# Building a Minibinder Against Alkyl Hydroperoxide Reductase

A binder for this site must satisfy several kinds of chemistry at once. The target, an alkyl hydroperoxide reductase, presents a strand edge with small glycines beside an acidic residue, a helix bearing another acid, a cluster of charged residues of both signs, and a loop rich in aromatic and nonpolar groups. A good partner has to bury nonpolar surface without stranding charge.

The structures and the verdicts below are all computed: a structure prediction model's interface score, not a laboratory assay, decides how each variant ranks.

Target sequence: MKRLFTASLLILALPLLMPGAQGAEALEVGASMPKMDVEMKNVDGGMLTLEEIRGEKGTLVIFSCRHCPFVQKWQQRMVEIGNTYRKKDVGVVFINSNDPERFPEDRFESMQEQAEENGYHFPYVMDLTSAVAKAFGARRTPEAFLFNKDDELVYHGAIDDNLNHPDKVKKPFLRDALDALLKGETPPRQKTPSIGCSIKLR

Starting binder, an 80-residue minibinder: MEFIKSKYPLKKIKSVKETTDEEGNPVYIVRFEDGSIAVFVEKKDKKGKPYYKQIYFYNPKIKLRIFYGSRKEPLLENLQ

The two are predicted to dock like this:
């Protein structure tokens, strides 16, 4: 005589797939620089890759565009950082990943004007397909990614803690990260929230 | 010079001058017909194969001056 046991099946709902597995999450700290072989048109009219931009001490990548009010307010500080740290063996590049068909104000000629007007002494390249921005998981302008000499991400985030008032900056996030990198130290903050315009991905 | 044409497919080369850097690497000073200037250093990879690294660009017409991973300005007297 077989006794039927009614077992209460406690099926815990397994979380459906890890959150953000397909999302365009930003690179995690320690991740390798992606898309280093993608050719991008630089403001000089030539083609350039991240592999060619790399510096001996590391590489700073900032996603930017001309017609973003947040970029305009951080512009002088971003340029001062780029022009300073390129002299310290850090490869520096600004990347425009906005779709120029959707936003003609971010076209190549506008990038050339921006670079000249603001005195860029580093590359400013067009990520025409947005493939580089997508691989970085970049969502904002400005959004900074700092890599060490081994092409590993050590800082991701904002320029500093005060968009509107450069004289009231208390936490110069990106400068602190760069200075720590140059000393062979871990940045005091490796991730900060970015505020800015959404990148108009293609 | 295929590396120059690969980098600047729409520019016409006016002249190429060769010099050396402080480490003895060949340096190519490229002048384009549009008046712009590009400077490249020839390096060797781990297998001894040459590759070319751009270190400088200048377009005097739009006053665009770009440095590519180099701390030092090239010797500008060789740009004449």
């Amino acid at each position: 005589m077989k006794r039927l046991f009614t077992a209460s099946l406690l099926i815990l709902a397994l979380p459906l797939l890890m959150p953000g597995a397909q999302g365009a999450e930003a690179l995690e700290v320690g991740a390798s620089m992606p898309k280093m072989d993608v050719e991008m048109k630089n403001v000089d009219g030539g083609m350039l890759t991240l592999e060619e931009i790399r510096g001996e001490k590391g590489t700073l990548v900032i996603f930017s565009c001309r017609h973003c009010p947040f970029v305009q307010k951080w512009q002088q500080r971003m340029v001062e950082i780029g022009n300073t740290y390129r002299k310290k063996d850090v490869g520096v590049v600004f990347i425009n990943s906005n779709d120029p068909e959707r936003f003609p104000e971010d076209r190549f000629e506008s990038m050339q004007e921006q670079a000249e007007e603001n005195g860029y002494h580093f590359p400013y390249v067009m990520d025409l397909t947005s493939a580089v921005a997508k691989a970085f998981g970049a969502r904002r302008t400005p959004e900074a990614f700092l890599f060490n000499k081994d092409d590993e991400l050590v800082y991701h985030g904002a320029i500093d803690d005060n968009l509107n008032h450069p004289d009231k900056v208390k936490k110069p996030f990106l400068r602190d990260a760069l200075d720590a990198l140059l000393k062979g130290e871990t940045p005091p903050r490796q991730k900060t929230p970015s505020i800015g315009c959404s990148i108009k991905l293609r | 010079m295929e590396f120059i044409k690969s980098k600047y497919p729409l520019k016409k080369i006016k002249s190429v001058k060769e010099t050396t850097d402080e480490e003895g690497n060949p340096v190519y000073i490229v002048r384009f017909e549009d008046g712009s200037i590009a400077v490249f250093v020839e390096k060797k990879d781990k297998k001894g194969k040459p590759y070319y690294k751009q270190i400088y660009f200048y377009n005097p017409k739009i006053k665009l001056r770009i440095f590519y991973g180099s701390r030092k300005e090239p010797l500008l007297e060789n740009l004449q």

In the starting model, binder Lys7 pairs with target Glu52, and binder Tyr8 sits over target Asp44, Gly45 and Gly46. Binder residues 64 to 71 run past the target's loop and charged cluster. This design is the first incumbent.

## 1. Tyrosine in place of Ile66

The binding call for tyrosine in place of Ile66 is a predicted loss, and the starting design remains the incumbent. Ile66 lies on a binder strand, where it packs against target Phe122 and Pro123. With tyrosine there, the model no longer settles on a reliable placement. Tyrosine is larger and carries a polar hydroxyl, so it probably suits this nonpolar spot less well.

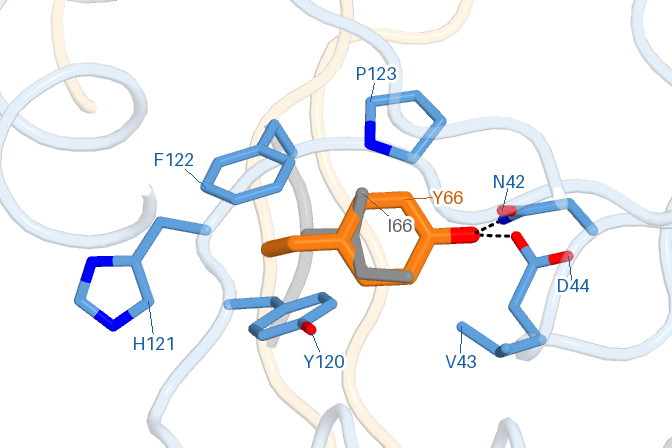
Tyrosine in place of binder Ile66, shown with target Asn42, Val43, Asp44, Tyr120, His121, Phe122 and Pro123; old side chain gray, new one orange, target residues blue. Only one of the repeated predictions is pictured each time, with dashes for its possible hydrogen bonds; the text follows the consensus of the predictions, so the two can differ.

## 2. Leucine in place of Ile62

The predicted effect of leucine in place of Ile62 on binding is positive, and this variant becomes the incumbent. Ile62, in a binder loop, only grazes target Glu116; Leu62 makes similarly light contact with Gln112 and Glu116. The clearer gains are next door, where binder Lys63 now lies against Glu116 and binder Leu64 against Ala115 and Glu116. Leucine is the same size as isoleucine but differently branched, which may help its neighbors settle.

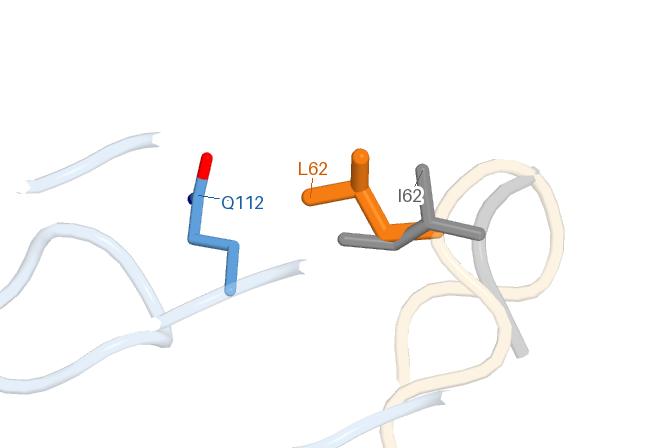
Leucine in place of binder Ile62, with target Gln112.

## 3. Lysine in place of Ser70

Lysine in place of Ser70 is likely a far poorer binder than the incumbent, which stays as it is. Ser70 sits in a binder loop and makes only slight contact with target Arg86. The lysine variant has no dependable modeled placement. A plausible reason is charge: the mutation brings a long, positive side chain close to a target region that already holds Arg86 and Lys87.

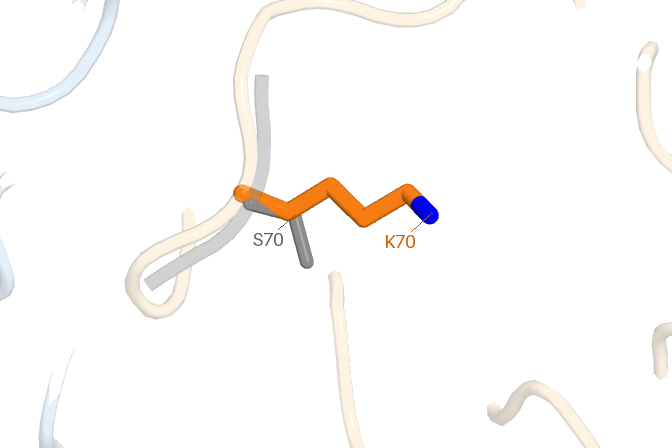
Lysine in place of binder Ser70, with no target residue close enough to be drawn.

## 4. Alanine in place of Leu64

The story with the alanine variant at Leu64 is that it is predicted to bind the target far worse, so the incumbent is kept. Leu64, on a binder strand, packs against target Val43, Ala115 and Glu116. In the variant, the model cannot place the interface with confidence. Alanine has much less nonpolar surface than leucine, and its small side chain probably leaves this contact underfilled.

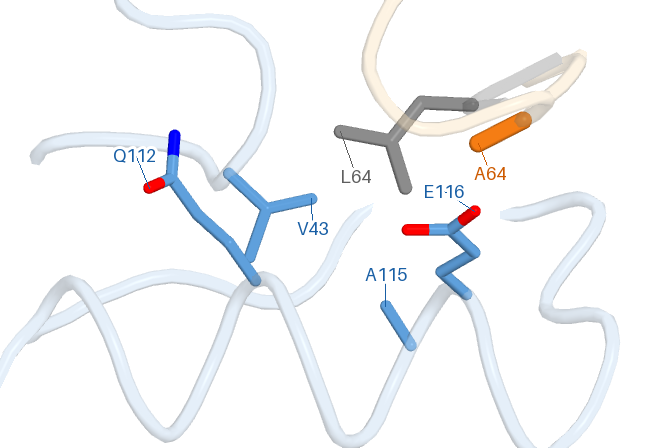
Alanine in place of binder Leu64, with target Val43, Gln112, Ala115 and Glu116.

## 5. Lysine in place of Tyr8

The binding call for lysine in place of Tyr8 is a large predicted loss, and the incumbent stands. Tyr8, in a binder loop, hydrogen-bonds to target Asp44 and packs over Asp44, Gly45 and Gly46. No trustworthy pose emerges for the lysine variant. Lysine's charge is opposite to that of Asp44, yet it lacks an aromatic ring, and the ring's broad surface is probably what is missed.

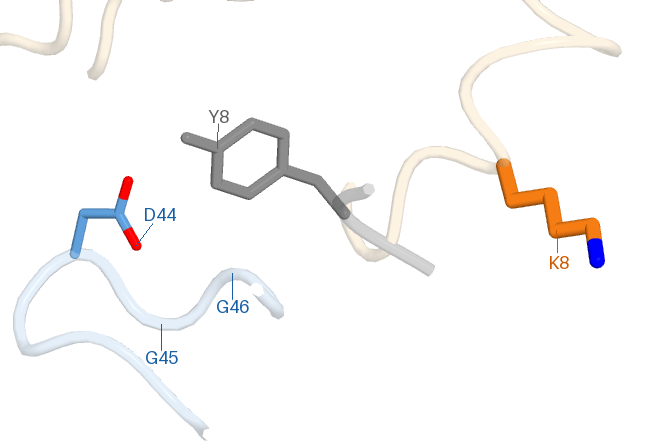
Lysine in place of binder Tyr8, laid onto the earlier design's pose, with target Asp44, Gly45 and Gly46.

## 6. Alanine in place of Leu62

The predicted effect of alanine in place of Leu62 on binding is strongly negative, and the incumbent keeps leucine. Leu62 touches target Gln112 and Glu116 only lightly, so its direct contacts hardly foretell so large a drop. With alanine, the modeled interface becomes uncertain. The loss of nonpolar bulk may matter more to the binder's own shape than to the contact itself, though the model does not show this directly.

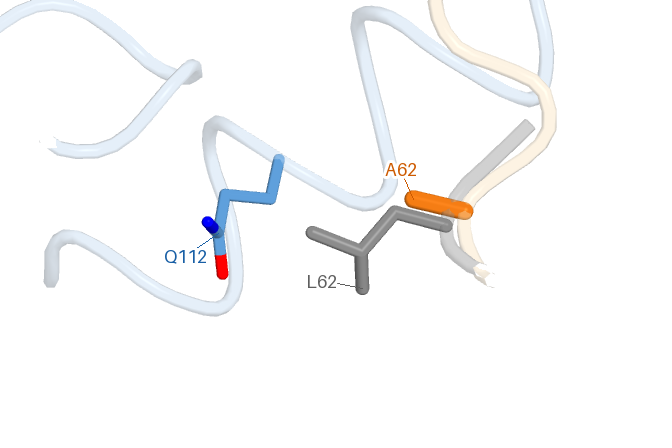
Alanine in place of binder Leu62, laid onto the earlier design's pose, with target Gln112.

## 7. Glycine in place of Tyr68

Glycine in place of Tyr68 is likely a far poorer binder than the incumbent, which carries on unchanged. Tyr68, in a binder loop, hydrogen-bonds to target Asn42 and Asp44 and packs against Leu48 and Pro123. Glycine has no side chain to do either job, and the model finds no convincing placement. This variant removes the ring and the hydroxyl together, so it cannot say which matters.

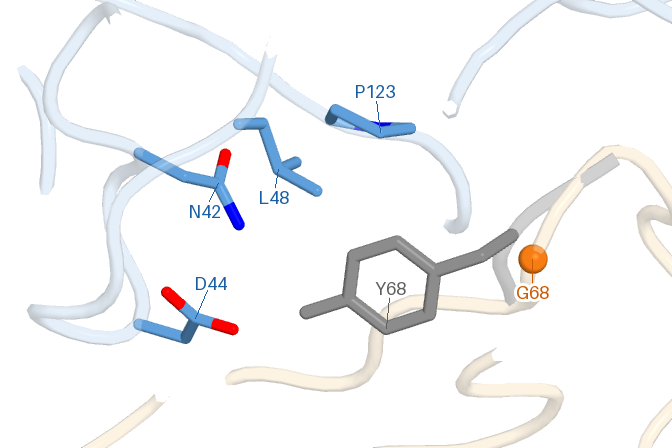
Glycine in place of binder Tyr68, laid onto the earlier design's pose, with target Asn42, Asp44, Leu48 and Pro123.

## 8. Phenylalanine in place of Ile66

As for the phenylalanine variant at Ile66, it is predicted to bind the target worse, and the incumbent retains isoleucine. Here the contacts can be followed. Ile66 packs against target Phe122 and Pro123; Phe66 keeps Phe122, loses Pro123, and reaches Val43, Asp44 and Tyr120 instead. More neighbors do not bring a better result. Like tyrosine before it, phenylalanine is probably too large for this position.

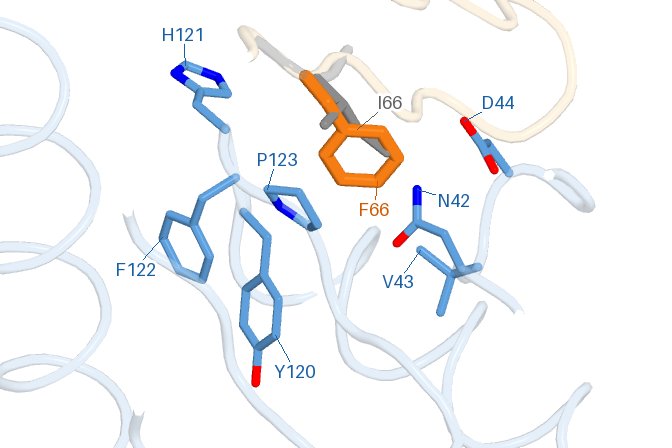
Phenylalanine in place of binder Ile66, with target Asn42, Val43, Asp44, Tyr120, His121, Phe122 and Pro123.

## 9. Tyrosine in place of Leu64

The binding call for tyrosine in place of Leu64 is a large predicted loss, and the incumbent is retained. Leu64 packs against target Val43, Ala115 and Glu116, and the tyrosine variant yields no pose the model trusts. Alanine fails here in the same way from the opposite direction. Together they suggest a space that suits a mid-sized nonpolar side chain, with tyrosine too bulky or too polar.

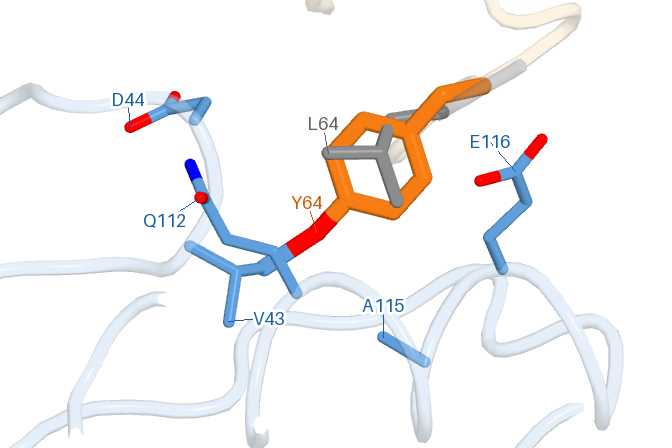
Tyrosine in place of binder Leu64, with target Val43, Asp44, Gln112, Ala115 and Glu116.

## 10. Leucine in place of Arg71

The predicted effect of leucine in place of Arg71 on binding is negative, and the incumbent keeps its arginine. Arg71, in a binder loop, packs against target Asp89 and forms a salt bridge with it. Leu71 makes no lasting contact with the target. Leucine carries no charge and cannot replace the salt bridge, which likely accounts for at least part of the loss.

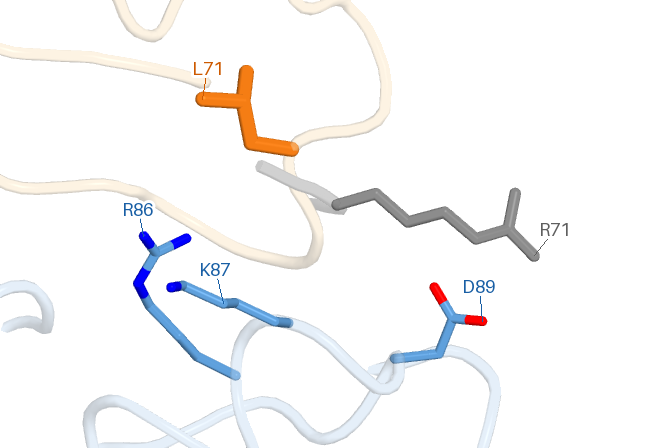
Leucine in place of binder Arg71, with target Arg86, Lys87 and Asp89.

## 11. Valine in place of Leu79

Valine in place of Leu79 is likely a better binder than the incumbent, and it takes over that role, with Leu62 still in place. Position 79 lies in a loop near the end of the binder chain. Neither the old leucine nor the new valine makes a steady contact with the target. The contacts therefore offer no explanation for the gain.

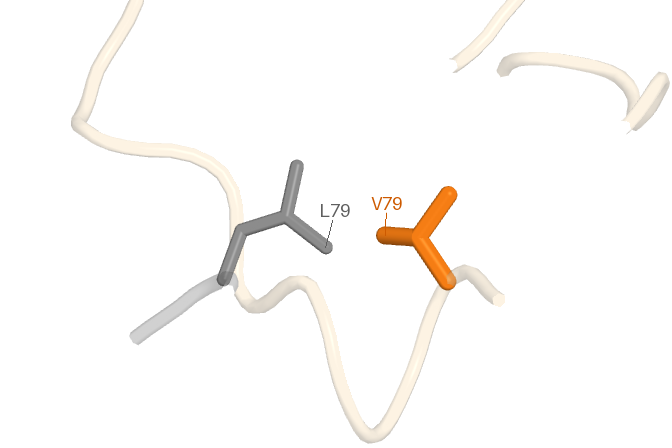
Valine in place of binder Leu79, with the old binder laid onto the new pose and no target residue close enough to be drawn.

## 12. Phenylalanine in place of Tyr68

The phenylalanine variant at Tyr68 is predicted to bind the target better, and it becomes the incumbent, now carrying Leu62, Phe68 and Val79. Tyr68 hydrogen-bonds to target Asn42 and Asp44 and packs against Leu48 and Pro123. Phe68 gives up the hydrogen bonds but keeps the packing. The ring thus seems to be the useful part, and the hydroxyl dispensable, perhaps because burying a polar group has a cost.

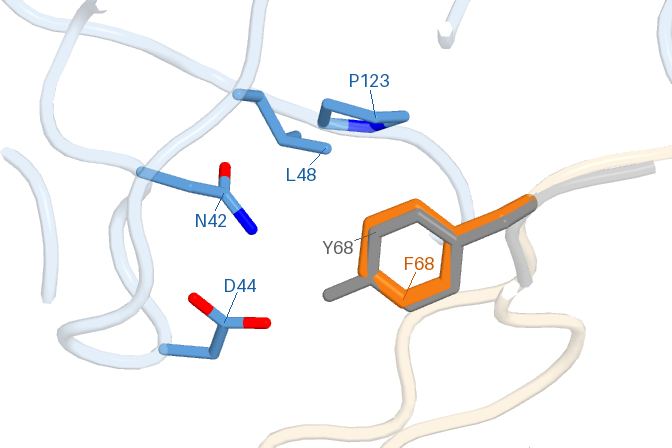
Phenylalanine in place of binder Tyr68, with target Asn42, Asp44, Leu48 and Pro123.

## 13. Lysine in place of Ser70, in the new incumbent

The binding call for lysine in place of Ser70, now tested in the updated design, is a large predicted loss; the incumbent keeps serine. Ser70 here packs against target Lys87 and Asp89 and hydrogen-bonds to Asp89. Lys70 keeps the packing and forms a salt bridge with Asp89, but the backbone hydrogen bond from binder Arg71 to target Arg86 disappears. The new salt bridge evidently does not compensate, and crowding positive charge near Arg86 and Lys87 remains a plausible cause.

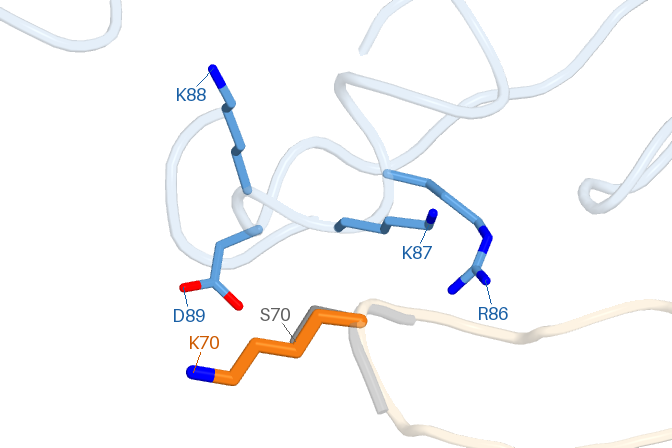
Lysine in place of binder Ser70, with target Arg86, Lys87, Lys88 and Asp89.

## 14. Glutamine in place of Arg65

The predicted effect of glutamine in place of Arg65 on binding is strongly negative, and the incumbent stays. Arg65, on a binder strand, brushes target Tyr120 and His121, and Gln65 does the same. The changes lie elsewhere: binder Glu73 gains a salt bridge with target Arg86, while binder Gly69 loses its backbone hydrogen bond to Arg86 and Ser70 loses its contacts with Lys87 and Asp89. Why losing the charge at position 65 would cause this is unclear.

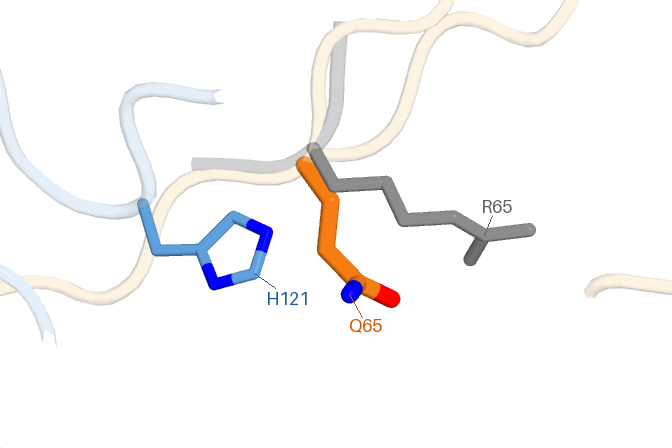
Glutamine in place of binder Arg65, with target His121.

## 15. Alanine in place of Leu76

Alanine in place of Leu76 is likely a poorer binder than the incumbent, which is left unchanged. Position 76, in a binder loop, has no steady contact with the target before or after the mutation. Two contacts nearby are lost: the backbone hydrogen bond from binder Gly69 to target Arg86, and the packing of binder Ser70 on Lys87. Alanine's smaller bulk may loosen this part of the binder, but that is only an inference.

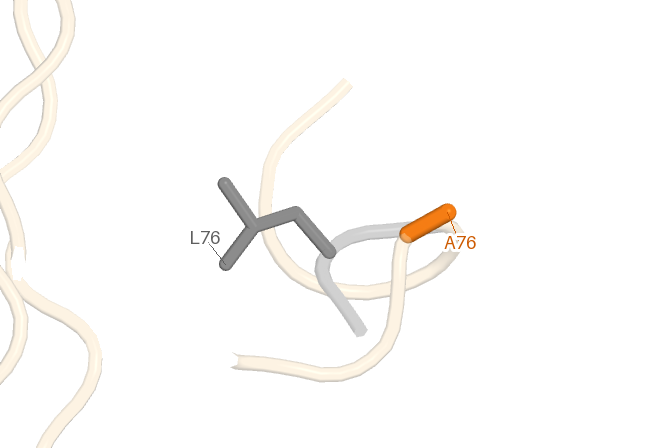
Alanine in place of binder Leu76, with the old binder laid onto the new pose and no target residue close enough to be drawn.

## The best design

The best design is the variant from trial 12, which differs from the start by Leu62, Phe68 and Val79. It is predicted to bind far better than the starting design, and its modeled interface is confident.

Best design: MEFIKSKYPLKKIKSVKETTDEEGNPVYIVRFEDGSIAVFVEKKDKKGKPYYKQIYFYNPKLKLRIFFGSRKEPLLENVQ

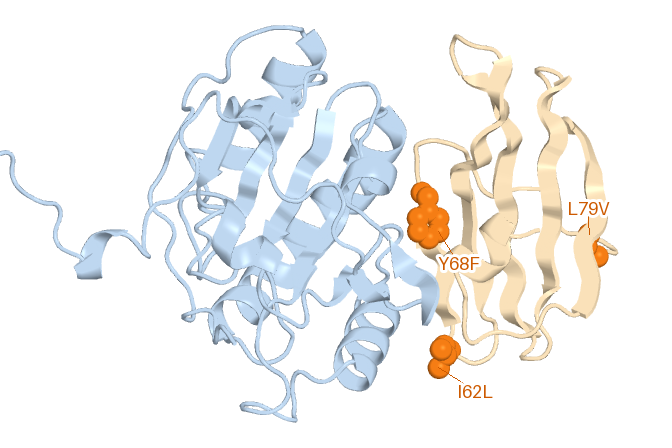
The whole complex, with the target pale blue, the binder pale orange, and the side chains that differ from the start as orange spheres.

## What this target wants from a binder

The predictions favor a mostly nonpolar core with selective polar contacts around it. Position 64 should be leucine, facing Ala115 and Glu116; both alanine and tyrosine fare far worse. Position 66 should be isoleucine against Phe122 and Pro123, since both larger aromatics tried there lose. Position 68 wants an aromatic ring against Leu48 and Pro123, and phenylalanine is preferred to tyrosine. Tyr8 is best kept over Asp44 and the glycines, where lysine is a poor substitute.

Around Arg86, Lys87 and Asp89, small and polar works at position 70, and lysine fails there twice. Arginine is favored over leucine at position 71, although its salt bridge with Asp89 is absent from the final model, where only its backbone bonds to Arg86. Arginine is also favored over glutamine at position 65, for reasons the contacts leave open.

Positions with little or no target contact still count. Leucine is preferred at 62 and 76, and valine at 79, perhaps through the binder's own shape. Lys7, Phe57 and Phe67 also contribute contacts in the final model, but no mutation tests them. The main things to avoid are trimming nonpolar side chains to alanine, forcing larger rings into positions 64 and 66, and assuming that an added salt bridge must help.